The target, a peptidase S26 domain-containing protein from a flowering plant: MKQWRIIAKEAIARASIIGKFLCLLHVTDAYVLSSNHVVGPSMLPTLNITGDVVLVEHLSHRLGKLGSGDLVLVRSPLDPKKTLTKRIVAMEGDKVTFSLDPTRSHSSRSLVVPKGHVWIQGDNLYVSRDSRHFGPLPYGLIEGKVFMRVWPPSSFGFLGE

The starting binder, a nanobody: QVQLVESGGGLVQAGGSLRLSCAASGFTGTVWRMEWYRQAPGKEREGVALAYTDGHGTRYADSVKGRFTISRDNAKNTVYLQMNSLKPEDTAVYYCNVHIKSGSREFSDYWGQGTQVTVSA

Structure prediction before any mutation:
Amino acid sequence: MKQWRIIAKEAIARASIIGKFLCLLHVTDAYVLSSNHVVGPSMLPTLNITGDVVLVEHLSHRLGKLGSGDLVLVRSPLDPKKTLTKRIVAMEGDKVTFSLDPTRSHSSRSLVVPKGHVWIQGDNLYVSRDSRHFGPLPYGLIEGKVFMRVWPPSSFGFLGE
Amino acid sequence: QVQLVESGGGLVQAGGSLRLSCAASGFTGTVWRMEWYRQAPGKEREGVALAYTDGHGTRYADSVKGRFTISRDNAKNTVYLQMNSLKPEDTAVYYCNVHIKSGSREFSDYWGQGTQVTVSA
């Protein structure tokens, strides 16, 4: 008879709903929002040297919605075991002219940020290793957009502008 | 052509104060970040202070925090560095670095020529 087929269809439908819900939870946790502990002086005064816990959202970089001024979590191109928190200064197609040494003639350098890359810089004046040192950062190394500090409680608040 | 005019350096006794100025002119676009660096004889250049023009605040090197104050006048495209409680180790050439956004897609930075600050014991 067809009775076991009806039971099987209902079981499959319920399992599908449960499966969709679990996938949604997994996607939300893995790809929407996470927290990260940021340590070091490269983003002072925006972030403390002793370490802050920040919220990182993972949608903007996947949707191509990042822009100049955004604070981002990136994988270090110099040490793949490390992540960095830096600020995007320029996007692909933007022209960047910079100089690291005021006393050297012809020390200014110019480049157009290549397709698929961004130009990032730390907020700290003298300890930031950023695009001035390693060049444009591939967009694929951006892991998320930092938008809020949740620890320490005295510094709780949004980081964006 | 962009010009940065630094002023306010000189000789001062320890514990004294100086105010440095850096005026930027000759550019199209907007200044979005201004910085002070210093270089003592025989040492590498180090950052001292920065200011953003868009309200992201200011930042100071640990060695000058609490003693130096950066400020700016956006109408004049000028940044100031108020240096209080000066110490002999603050003796250096101080440089202004200005970051300019021209149009929507050009970013550049420029350096001043430097101004000498000498702090006598």

The site comprised target strands that included Arg87 to Ala90 and Gly93 to Thr97, with loops around Pro45, Pro102 and Asp123 to Tyr126. The binder's CDR3 loop paired with the Lys95 to Thr97 stretch, backbone to backbone. Residues are numbered sequentially along each chain, without an antibody numbering scheme. All structures and binding outcomes here were computed, and none was measured.

The first design swapped binder Lys101 to Val and Phe107 to Tyr, and predicted binding fell relative to the starting sequence. Lys101 had made no steady target contact, whereas Phe107, also in CDR3, had rested against target Val89, Ala90 and Asp94 while its backbone bonded to Lys95 and Thr97. The variant could not be placed reliably on the target.

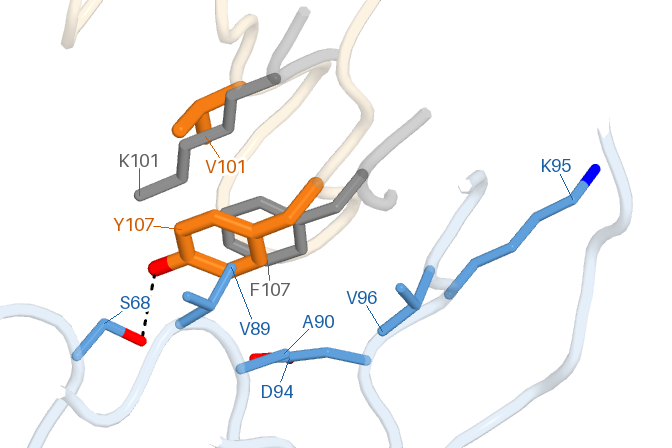
Binder Lys101 to Val and Phe107 to Tyr near target Val89, Ala90 and Asp94, with old side chains gray, new ones orange and target residues blue. Each close-up shows one of several predicted models, with close polar atoms joined by dashes; some don't hold up in repeat predictions, and the text doesn't count them.

The predicted effect of binder Phe107 to Tyr alone was a reduction in binding, again with an uncertain pose. Tyrosine adds only a hydroxyl, so one inference is that the surface around target Val89 and Ala90 offered that group too little room or no suitable partner.

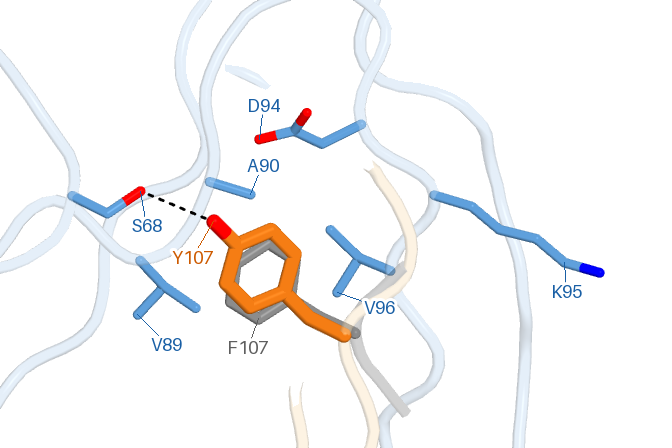
Binder Phe107 to Tyr beside target Val89, Ala90 and Asp94.

On its own, binder Lys101 to Val pushed predicted binding downward and left the pose unresolved. Since the lysine had no lasting contact, the interface did not explain the loss. A branched valine may have altered the shape of CDR3.

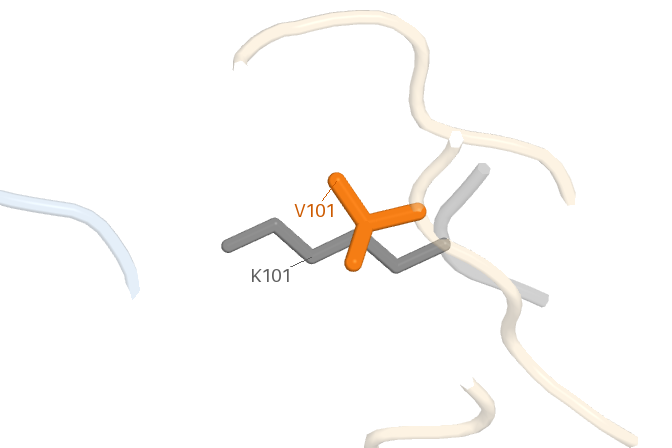
Binder Lys101 to Val, with no target residue close enough to draw.

Introducing Gly47 to Trp and Ser108 to Arg into the binder decreased its predicted affinity. Framework Gly47 had grazed target Leu125 and Tyr126, and CDR3 Ser108 had leaned on target Thr97. No dependable pose emerged. Both swaps added considerable bulk, so crowding was plausible at either place.

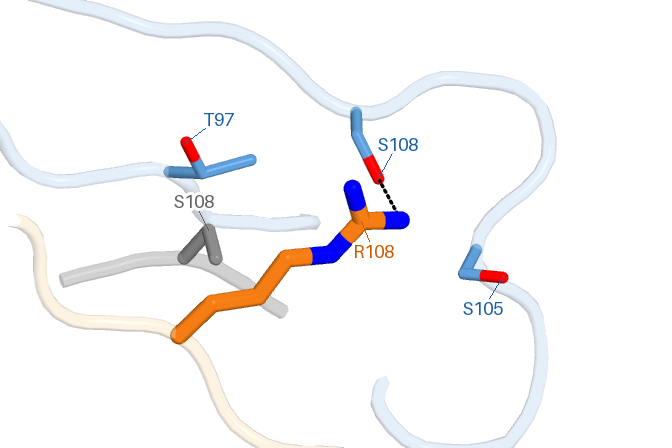
Binder Ser108 to Arg near target Thr97, Ser105 and Ser108.

With Asp109 to Gln on the binder, predicted binding went up, and this design became the current lead. The CDR3 glutamine kept the aspartate's backbone pairing with target Thr97 and its packing against Phe98, and added a hydrogen bond to the backbone of target Ser99. A longer, neutral side chain that can donate hydrogen bonds probably suited this spot better, although binder Arg105 lost touch with target Gly93.

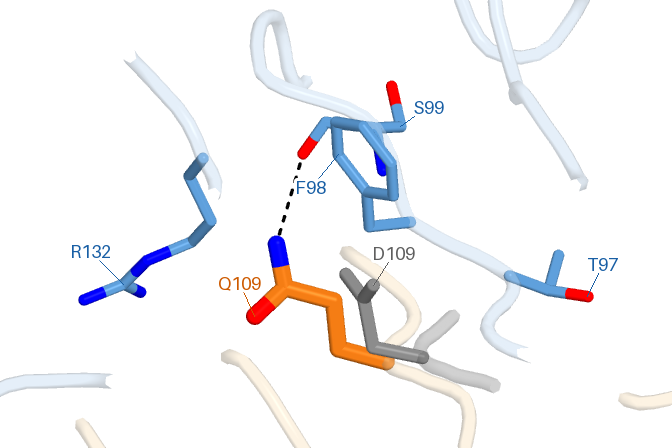
Binder Asp109 to Gln beside target Thr97, Phe98 and Ser99.

The computed effect of binder Glu106 to Tyr, judged against the current lead, was a large reduction. This CDR3 glutamate had lain against target Lys95, and the tyrosine variant had no trustworthy pose. An acid next to a lysine is electrostatically favorable, which may explain why a neutral ring substituted poorly.

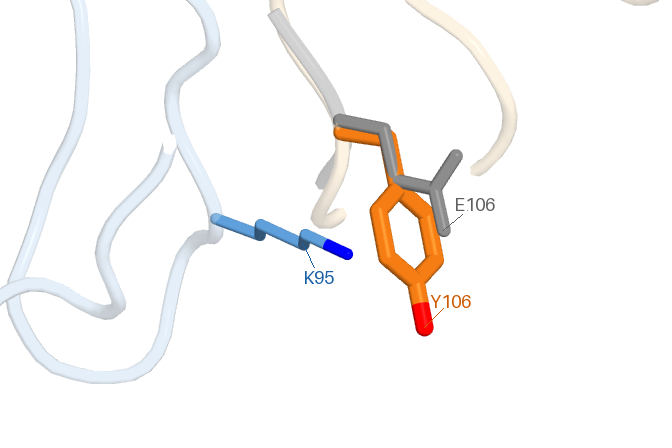
Binder Glu106 to Tyr beside target Lys95.

Binder Asp54 to Leu left predicted binding about where it was, and the swap was not kept. Neither residue at this CDR2 position engaged the target steadily, which fitted the indifference to charge. Binder Arg105 regained its contact with target Gly93, to no evident benefit.

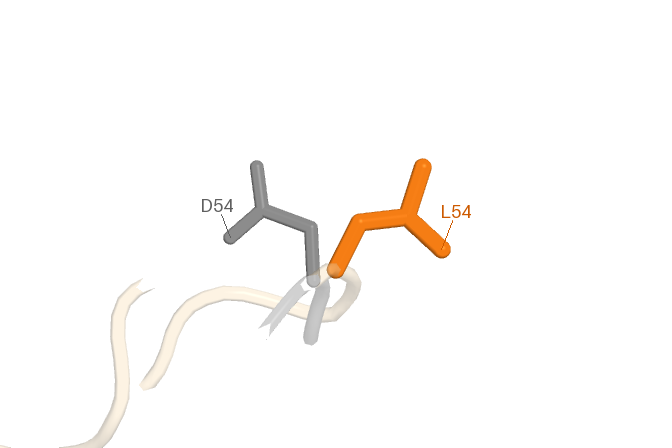
Binder Asp54 to Leu, with no target residue close enough to draw.

Introducing Glu106 to Arg and Gln109 to Asp into the binder sharply decreased its predicted affinity, and the pose became uncertain. The return to aspartate undid the earlier gain near target Ser99, while the arginine put a positive charge where the binder had met target Lys95. Repulsion was a reasonable suspicion, but the arginine was not tested alone.

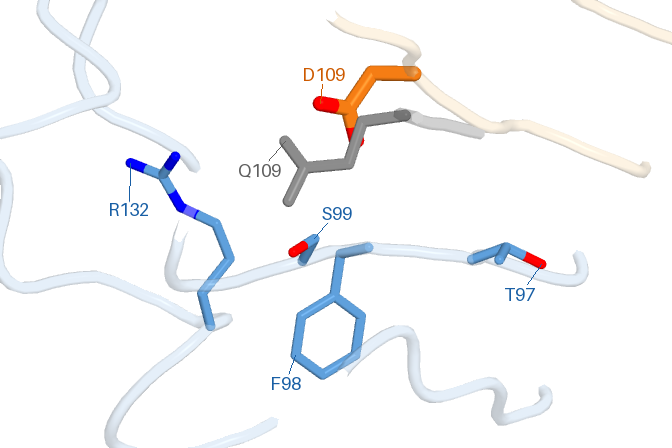
Binder Gln109 to Asp near target Thr97, Phe98 and Ser99.

With His99 to Leu on the binder, predicted binding rose greatly, making this the current lead, with Gln109 retained. The CDR3 histidine had only brushed target Gln121 and Arg132, whereas the leucine packed against Val89. Other binder residues gained too: Trp32 reached target Gly69, Arg33 hydrogen-bonded to Gln121, and Leu50 met Asp123, though binder Ser108 left Thr97. The likely lesson was that a nonpolar side chain extended the hydrophobic cluster that binder Trp32 and Phe107 already formed around target Val89.

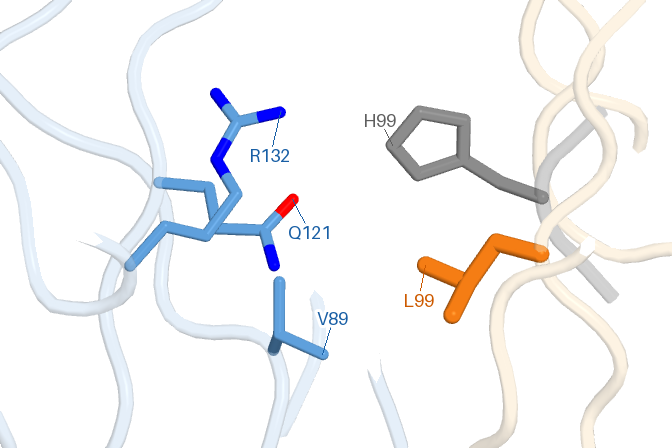
Binder His99 to Leu among target Val89, Gln121 and Arg132.

The predicted effect of binder Arg105 to Tyr together with Phe107 to Ile was a steep drop, with no reliable pose. CDR3 Arg105 had formed a salt bridge with target Asp94 and hydrogen bonds to the backbones of Glu92 and Lys95. Tyrosine cannot supply that charge, and isoleucine lacks the flat ring that had covered target Val89 and Ala90. Either loss could have been responsible.

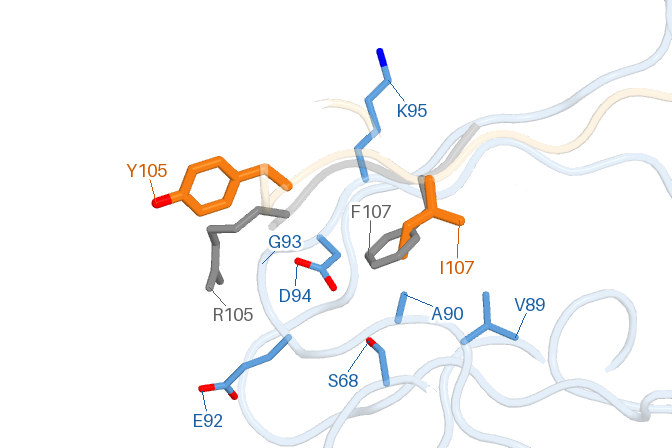
Binder Arg105 to Tyr and Phe107 to Ile near target Val89, Ala90, Glu92 and Asp94.

Binder Ala49 to Ile with Arg105 to Val drove predicted binding far downward and left the placement in doubt. Framework Ala49 had scarcely reached target Leu125, while valine at 105 removed the charge that paired with target Asp94. Both designs lacking Arg105 thus fared badly, suggesting that the salt bridge mattered, although each carried a second swap.

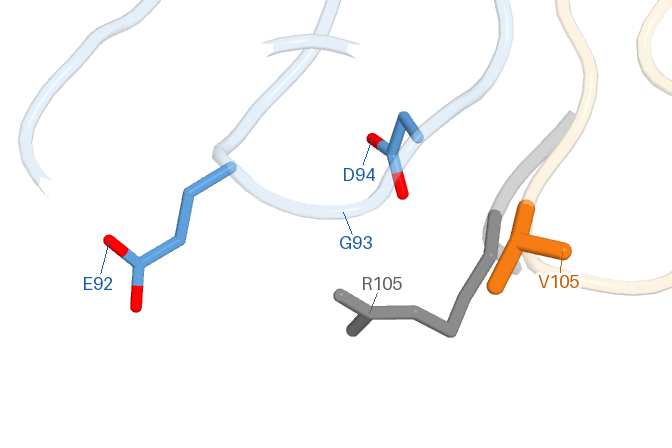
Binder Arg105 to Val beside target Glu92, Gly93 and Asp94.

Introducing Glu46 to Trp and Phe107 to Lys into the binder lowered its predicted affinity. Framework position 46 had no steady contact before or after. Lys107 kept the backbone pairing, still touched target Val89 and gained hydrogen bonds to Ser68 and the Val89 backbone, but gave up the packing against Ala90 and Asp94. The pose shifted, separating binder Arg45 from target Pro102 and binder Leu50 from target Leu125. New polar bonds apparently did not repay the lost packing, though the tryptophan may also have contributed.

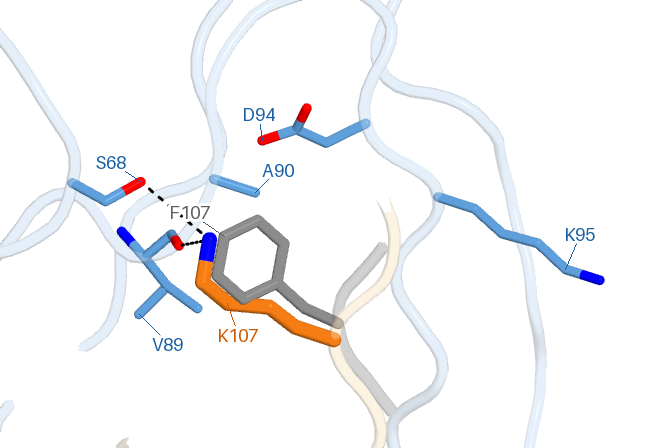
Binder Phe107 to Lys near target Ser68, Val89 and Ala90.

With Tyr52 to Arg on the binder, predicted binding was far below that of the current lead. This CDR2 tyrosine had packed against target Arg87 and Asp123 and hydrogen-bonded to the latter. The arginine instead contacted target Glu161 and brought its positive charge close to Arg87. In the shifted pose, binder Arg33 also approached Arg87 and lost its bond to target Gln121, while binder Leu50 left Leu125. Charge repulsion and the loss of the ring's contacts probably both counted.

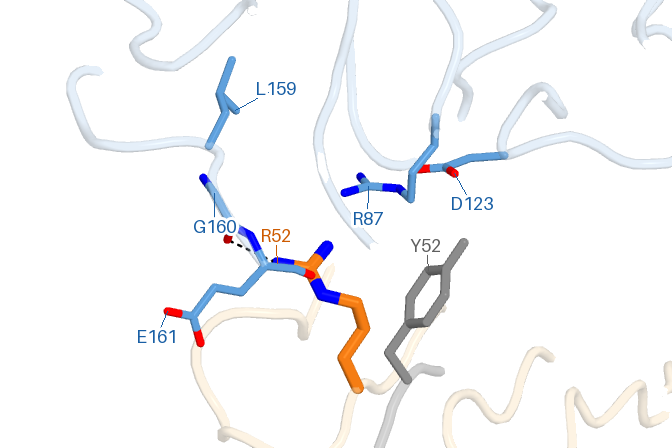
Binder Tyr52 to Arg near target Arg87, Asp123 and Glu161.

The computed effect of binder Ala49 to Thr with Ser104 to Thr was roughly neutral, and neither was carried forward. Before and after, position 49 only skimmed target Leu125, and CDR3 position 104 only skimmed target Asp94. These modest changes at the margins evidently altered little.

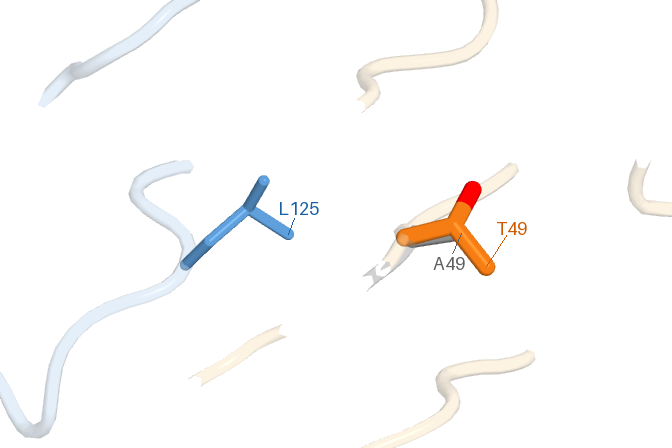
Binder Ala49 to Thr near target Leu125.

Binder Gly47 to Ser with Gln109 to Pro pushed predicted binding upward, and both swaps were kept. Ser47 lay lightly against target Leu44 and Pro45, where the glycine had just reached Leu125. Proline, which has no backbone NH, lost the hydrogen bonding to target Thr97 and the contact with Phe98, and packed on Thr97 instead. As the pose shifted, binder Tyr37 bonded to the backbone of target Asp123, Arg59 bonded to that of Leu159, and Leu50 met Pro45. Binder Arg45 left target Pro102, and binder Arg33 lost its bond to Gln121 but escaped the like charge of Arg132. The gain may have come from this overall resettling, and neither swap could be credited separately.

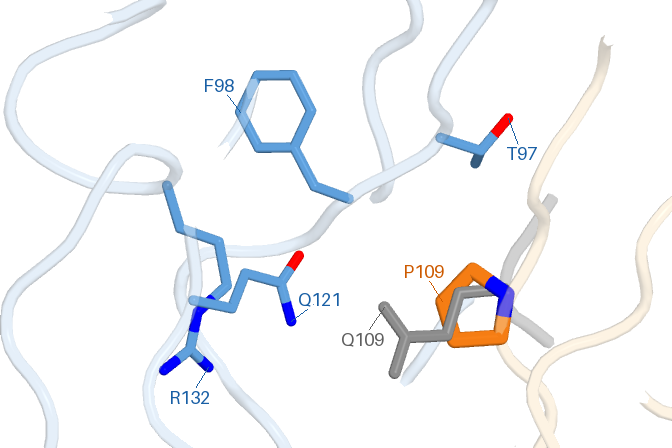
Binder Gln109 to Pro near target Thr97 and Phe98.

That design was the best overall, with a confidently modelled interface and predicted binding far above the start. It differed from the starting binder by Gly47 to Ser, His99 to Leu and Asp109 to Pro, the last by way of glutamine.

The final sequence: QVQLVESGGGLVQAGGSLRLSCAASGFTGTVWRMEWYRQAPGKERESVALAYTDGHGTRYADSVKGRFTISRDNAKNTVYLQMNSLKPEDTAVYYCNVLIKSGSREFSPYWGQGTQVTVSA

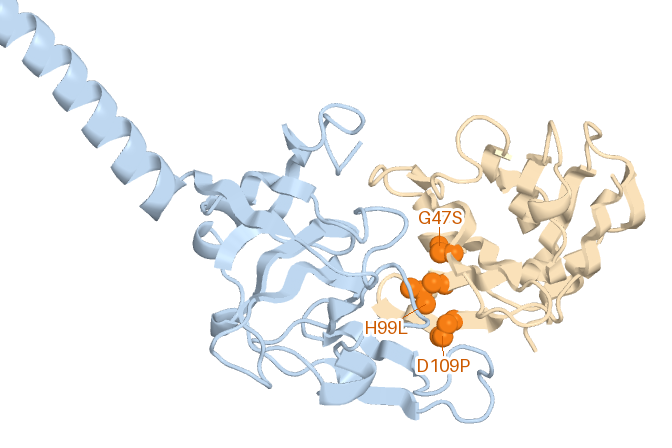
The final complex, with the target pale blue, the binder pale orange and the side chains that differ from the start as orange spheres.

For this target, the predictions favored nonpolar cover for Val89 and Ala90, supplied by binder Leu99, Phe107 and Trp32. They favored a CDR3 backbone paired with target Lys95 and Thr97, with positive Arg105 facing target Asp94 and acidic Glu106 beside target Lys95. Binder Tyr52 gave target Arg87 and Asp123 a neutral ring capable of hydrogen bonding, while framework Tyr37, Arg45 and Trp111 engaged the target loop around Tyr126. Uncharged residues did better than aspartate at binder position 109, and a small residue at 47 was compatible with the best pose. The predictions argued against placing positive charge near target Arg87, putting tyrosine at binder 106 or 107, and putting valine at 101. Less certainly, because those swaps came in pairs, they also disfavored removing Arg105, reversing the charge at 106, and adding bulk at 47 or 108.